Engineer: The target is a Streptomyces protein of peptidase inhibitor family I36: MRLAVKTAVAAAALASTAVLAAPGTASADPKDGILSNCAEGKICLFDGHNYTGDLLQLDPVNTPDIGWAWNDRAGSVWNRSGDEACIWTDAGYNGRFYSIPAGATQELLFLYDNAVSSISVNQCGG

The starting design is an 88-residue minibinder: QNPNMPEGVFERSLRQNIIQEAAQVKSEGEMRELYRELRDSLKELKKLFGEDVRQLLRSRGKPGLDFDDDDELEEFARDFIDEVLASQ

Computed backbone of the complex, before any changes:
Amino acid sequence: MRLAVKTAVAAAALASTAVLAAPGTASADPKDGILSNCAEGKICLFDGHNYTGDLLQLDPVNTPDIGWAWNDRAGSVWNRSGDEACIWTDAGYNGRFYSIPAGATQELLFLYDNAVSSISVNQCGG
Amino acid sequence: QNPNMPEGVFERSLRQNIIQEAAQVKSEGEMRELYRELRDSLKELKKLFGEDVRQLLRSRGKPGLDFDDDDELEEFARDFIDEVLASQ
């Protein structure tokens, strides 16, 4: 039995009706030399810059509130899903957005640092 | 820990953040706010990424810019944002 219970409970209880995903395979495909537990197929938020610190893994589904534990906390993002991830500075897909293409990493600086509150999938701008 | 960004990553990332924010600006008033917001953010970025910020200033001929002079810092922020947007 995988640790999916811990991950699935946190994601399902707070953010969305996400379907239980198959157990993630920790990839040895480090982006820019990053060694992390960000599983293939996930959208990963890091509370540190340069893809360090605590990690939140999300299924690539619309998440109108990423929860009090992670609201306004992310410093970098690795989108390992096959979808465009749009991070938003306010809950409910409000405020400013940042489009992160499938597979991309992004440092969150300036007005996006410690600001992410919601994430939409394949739906930026709106 | 934050000064560990690989060479060039800080400035490239900051440029990308500016481009994404500026694309959502809807008025000249909001553009003026963006200049002031970068001015203020540069003070915080200097605390977190001091060496990266110093390199950014050096590369633009401003190694001695006074971060306590809000007018000078805002002028730098305006010039940098304008350069970023013009280079797209």

How does it sit?

Analyst: Every structure and outcome here is computed rather than measured. Binder helix 1 lies along target residues Arg96 to Ser99 and Glu107 to Tyr112, with the binder's Asn17, Gln20 and Gln24 hydrogen bonding to the target backbone. Helix 2 covers the target's Phe110, and binder loops reach its His49, Glu107 and Leu109.

Engineer: What does Ser13Val do?

Analyst: Ser13, in helix 1, rests against target Glu107. The mutant ranks far worse than its parent, the best design so far, and cannot be placed reliably on the target. Valine's branched side chain may crowd this spot, and it is a poor helix former.

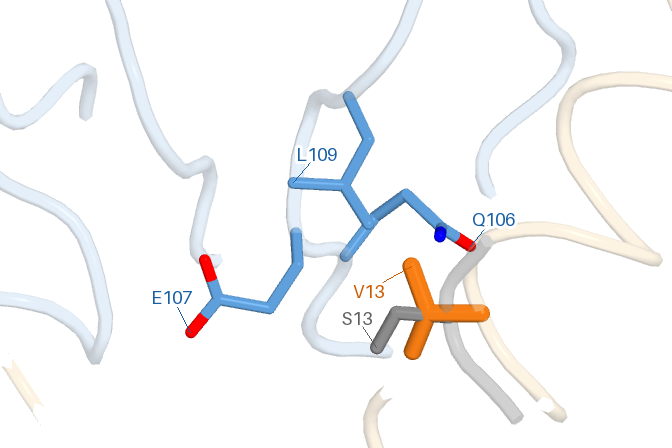
Ser13Val near target Gln106, Glu107 and Leu109, with the old side chain gray, the new one orange and target residues blue. Only one of the repeated predictions is pictured each time, with dashes for its possible hydrogen bonds; only those that persist from model to model count as bonds in the text.

Engineer: And Asn17Gln?

Analyst: Asn17, in helix 1, touches target Tyr98, Leu109 and Tyr112 and hydrogen bonds to the backbone of Glu107 and Leu109. The predicted effect is strongly negative. Glutamine keeps those contacts, but among other shifts, binder Gln20 and Gln24 lose interactions with target Tyr112. Fitting the longer, more flexible amide may disturb its neighbours.

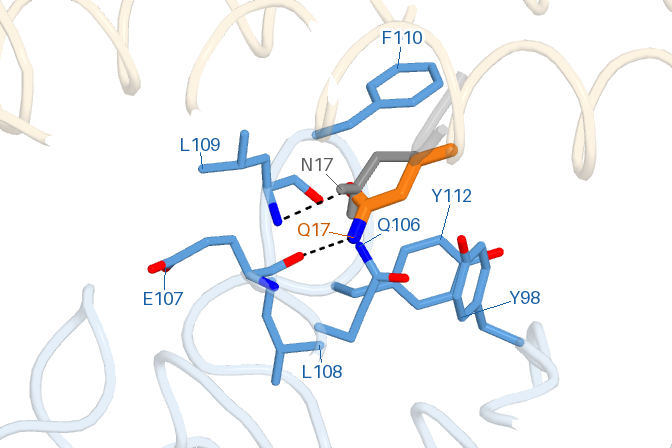
Asn17Gln among target Tyr98, Glu107, Leu109 and Tyr112.

Engineer: How about Leu14Lys?

Analyst: Leu14, also in helix 1, lies against target Leu109. This mutant ranks far worse, and its position on the target is uncertain. A charge is probably costly beside that hydrophobic side chain.

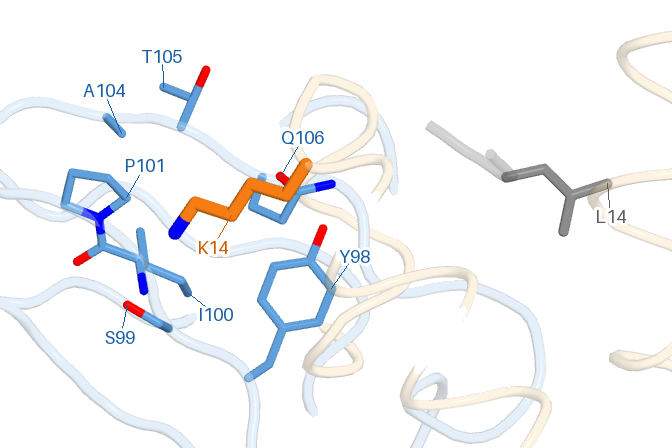
Leu14Lys laid onto the parent's pose, with target Tyr98, Ser99 and Gln106.

Engineer: What happens with Leu45Met?

Analyst: Leu45, in helix 2, has no consistent contact with the target. The mutant ranks better and becomes the parent. Methionine only grazes target Phe110, while binder Met5 gains target His49 and binder Gln16 hydrogen bonds to target Gln106. The benefit may come indirectly, from how the helices settle.

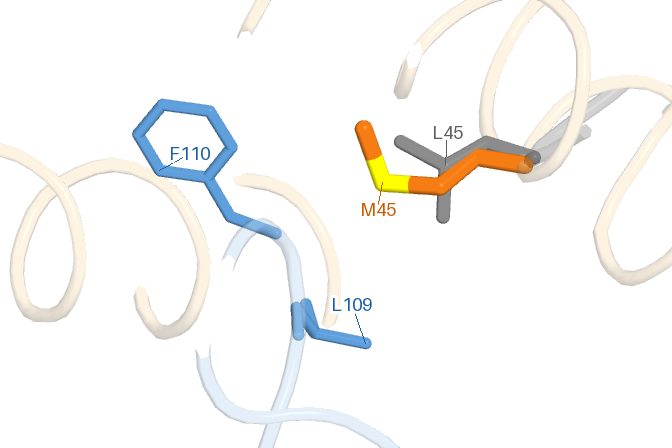
Leu45Met beside target Leu109 and Phe110.

Engineer: And Ser13Ala?

Analyst: The serine still sits against target Glu107. Here the predicted effect is positive, and the mutation is carried forward. Alanine touches both Glu107 and Leu109 on the target. Taken with valine, this suggests the site suits a small side chain that favors a helix.

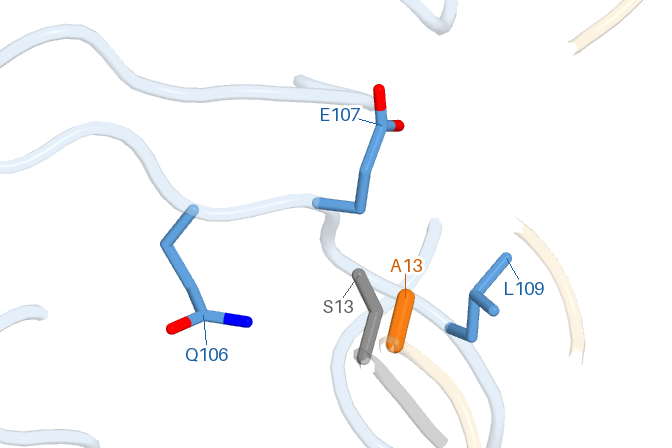
Ser13Ala near target Gln106, Glu107 and Leu109.

Engineer: What about Phe49Ile?

Analyst: Phe49 reaches from a binder loop to target His49 and Leu109. Isoleucine ranks worse, so the parent stays. It holds neither contact, probably because it lacks the ring's reach.

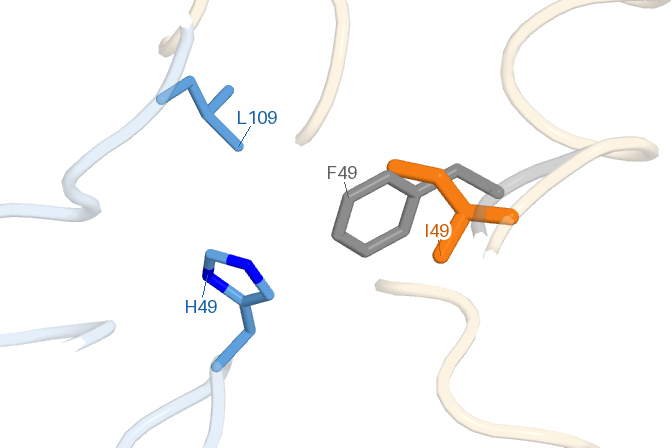
Phe49Ile with target His49 and Leu109.

Engineer: How does Asn17Glu fare?

Analyst: Asn17 bonds to the target backbone at Glu107 and Leu109. The mutant ranks far worse. Glutamate bonds to the backbone of Leu109, Phe110 and Leu111 instead, and binder Glu21 loses its packing against target Tyr112. A carboxylate cannot donate a hydrogen bond, which likely explains the loss at Glu107, and burying its charge may add a cost.

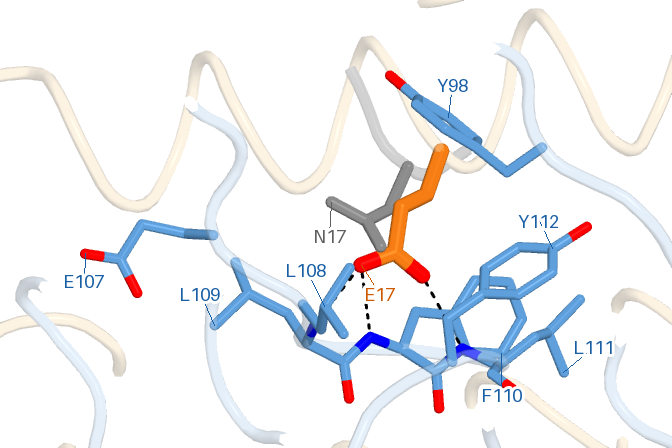
Asn17Glu beside target Tyr98 and the stretch from Glu107 to Tyr112.

Engineer: And Pro3His?

Analyst: Pro3, in the binder's opening loop, touches target Thr52 in this parent. The ranking hardly moves, and proline stays. Histidine finds no lasting contact, while binder Pro6 picks up target Asn50. The Thr52 contact seems dispensable.

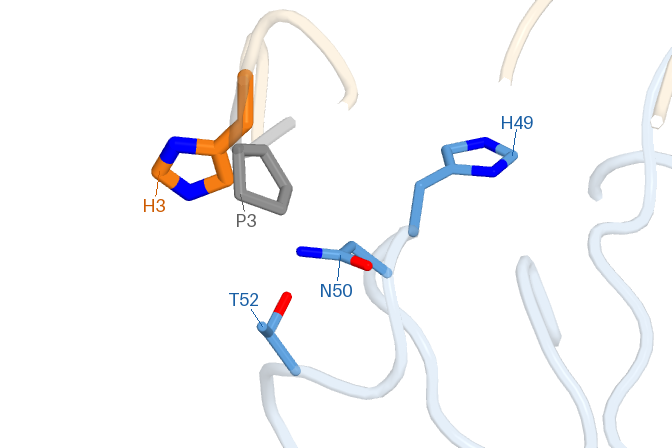
Pro3His near target His49, Asn50 and Thr52.

Engineer: What does Phe10Tyr do?

Analyst: Phe10, in helix 1, leans on target Leu109. The predicted effect is strongly negative. Tyrosine still meets Leu109, and binder Leu14 regains a steady contact there, so the contacts do not explain the drop.

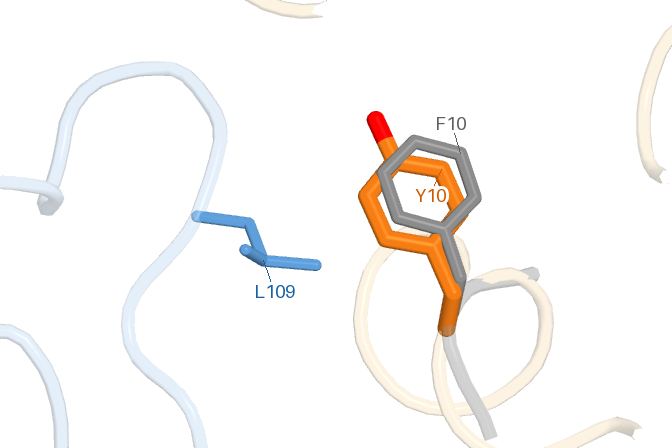
Phe10Tyr beside target Leu109.

Engineer: And Phe10Ile?

Analyst: This removes the ring that rests on target Leu109. It ranks worse than the parent. Isoleucine only brushes that leucine, suggesting it is too short to fill the space.

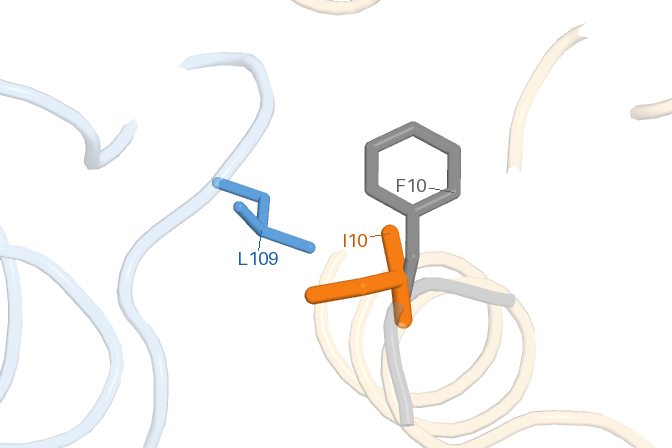
Phe10Ile beside target Leu109.

Engineer: How about Asn17Thr?

Analyst: The asparagine combines packing around target Tyr98 with bonds to the backbone of Glu107 and Leu109. Threonine ranks far worse. It touches target Tyr98, Phe110 and Tyr112, but the backbone bonds disappear, as does the bond from binder Gln16 to target Gln106. Its short, branched side chain probably cannot reach the backbone.

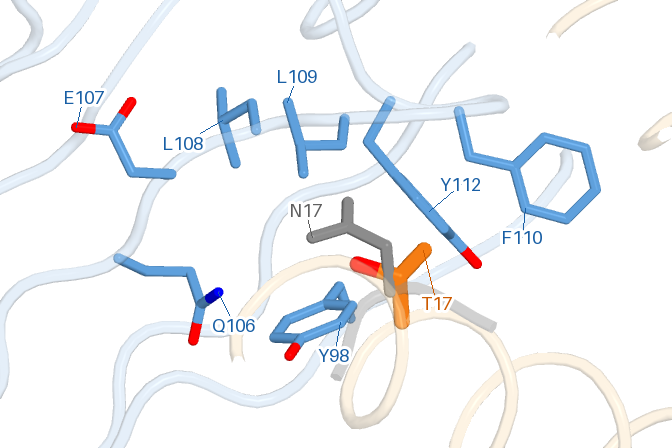
Asn17Thr among target Tyr98, Glu107, Leu109, Phe110 and Tyr112.

Engineer: What happens with Glu21Ala?

Analyst: Glu21, in helix 1, forms a salt bridge with target Arg96, hydrogen bonds to Tyr112, and lies against Phe110, Leu111 and Tyr112. The mutant ranks better and is the new parent. Alanine keeps only the packing against Leu111 and Tyr112, while binder Leu14 and Gln20 settle onto target Leu109 and Tyr112, respectively. Glutamate's polar bonds may not repay the cost of holding a charge against this hydrophobic loop.

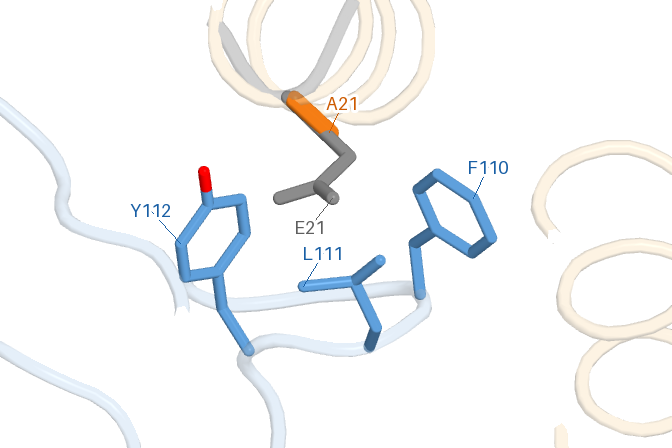
Glu21Ala near target Phe110, Leu111 and Tyr112, with the old binder laid onto the new pose.

Engineer: And Asn17His?

Analyst: Asn17 still touches target Tyr98, Leu109 and Tyr112 and bonds to the Glu107 and Leu109 backbone. The predicted effect is about neutral, so asparagine stays. Histidine preserves those interactions and also reaches target Gln106, Leu108 and Phe110, though binder Ala13 and Leu14 lose their previous contacts. Its ring can place a donor and an acceptor at roughly asparagine's reach, which may set it apart from glutamine, glutamate and threonine. Those mutants have different parents, however.

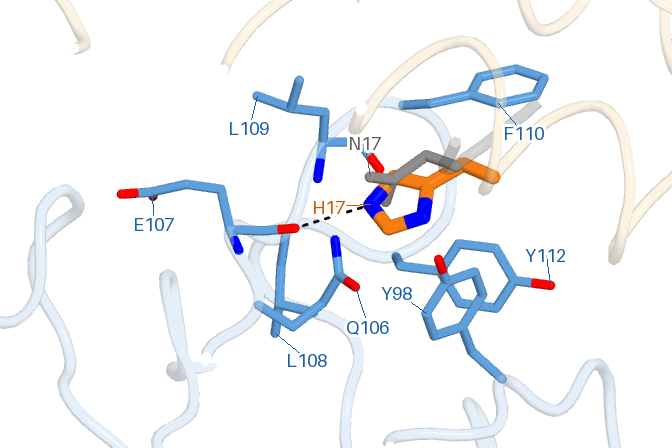
Asn17His among target Tyr98, Gln106 to Phe110, and Tyr112.

Engineer: What about Ser41Gln?

Analyst: Ser41, in helix 2, sits against target Phe110. The mutant ranks about level with the parent and is not kept. Glutamine also meets Phe110, and target Leu111 trades binder Ala21 for Glu37. There seems to be room for a longer side chain, with little to gain.

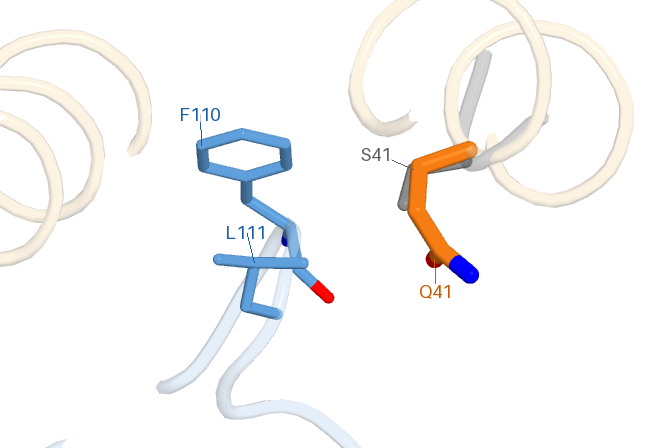
Ser41Gln beside target Phe110 and Leu111.

Engineer: How does Asn2Lys fare?

Analyst: Asn2, in the opening loop, has no regular partner on the target. The ranking is essentially unchanged, and the parent stays. Lysine finds no partner either, so the position probably faces solvent.

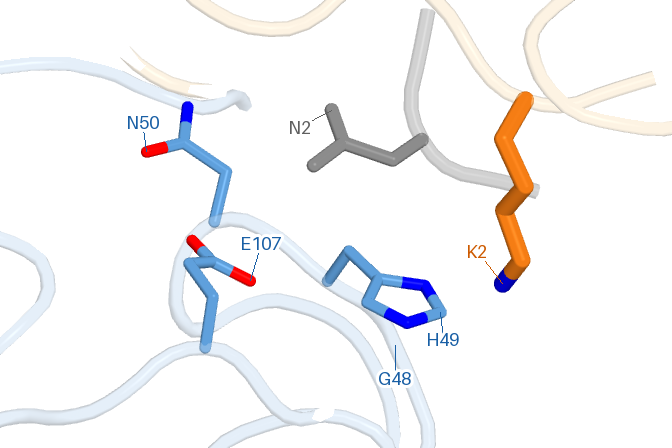
Asn2Lys with target His49, Asn50 and Glu107.

Engineer: And Phe10Tyr on the current parent?

Analyst: Phe10 still rests on target Leu109. This time the mutant ranks about the same, and phenylalanine is retained. Tyrosine keeps that contact, binder Asn17 gains target Phe110, and binder Asn4 loses a backbone bond to target Asn50. The two parents differ only by Glu21Ala, so tolerance of the hydroxyl may depend on context, though the contacts do not show why.

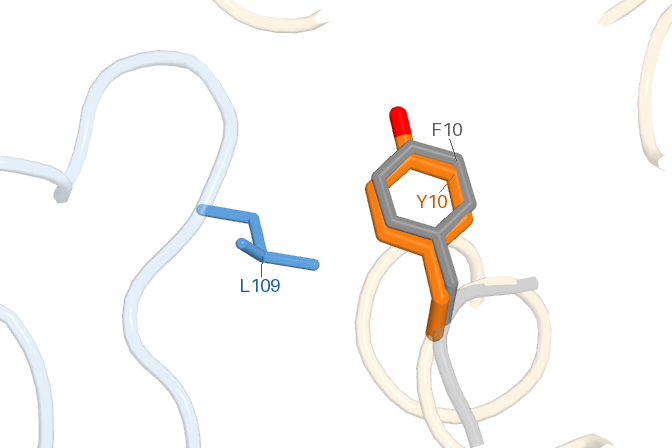
Phe10Tyr in the Ala21 parent, beside target Leu109.

Engineer: Which design is best overall?

Analyst: The one carrying Ser13Ala, Glu21Ala and Leu45Met. It ranks far better than the start, and its interface is predicted with confidence: QNPNMPEGVFERALRQNIIQAAAQVKSEGEMRELYRELRDSLKEMKKLFGEDVRQLLRSRGKPGLDFDDDDELEEFARDFIDEVLASQ

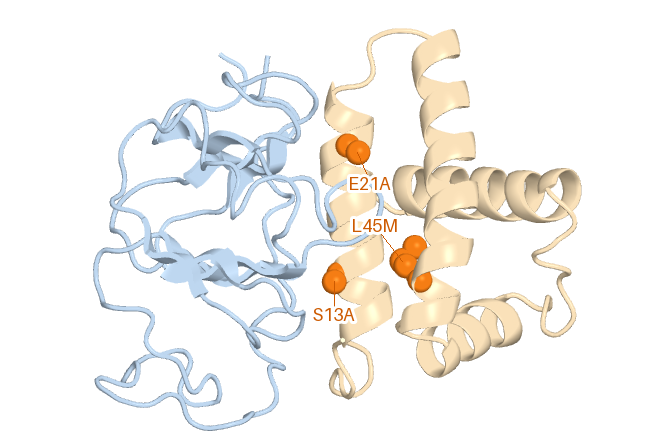
The final complex, with the target pale blue, the binder pale orange, and Ala13, Ala21 and Met45 as orange spheres.

Engineer: What does this target want from a binder?

Analyst: The predictions favor hydrophobic cover for its Leu109 and Phe110, together with hydrogen bonds to its exposed backbone. Binder Phe10, Leu14 and Phe49 surround Leu109, with phenylalanine preferred over isoleucine at 10 and 49. Binder Ile18, Leu34, Glu37, Leu38 and Ser41 enclose Phe110, and methionine is favored nearby at 45.

Binder position 17 calls for a compact donor and acceptor, asparagine or histidine, to meet the backbone of target Glu107 and Leu109. Binder Gln16, Gln20 and Gln24 add modelled hydrogen bonds, and Glu37 pairs with target Arg96, though no mutant tests these. Alanine is favored at 13 and 21, even at the price of Glu21's salt bridge.

The predictions argue against valine at 13, lysine at 14, and glutamine, glutamate or threonine at 17. Tyrosine at 10 is neutral at best.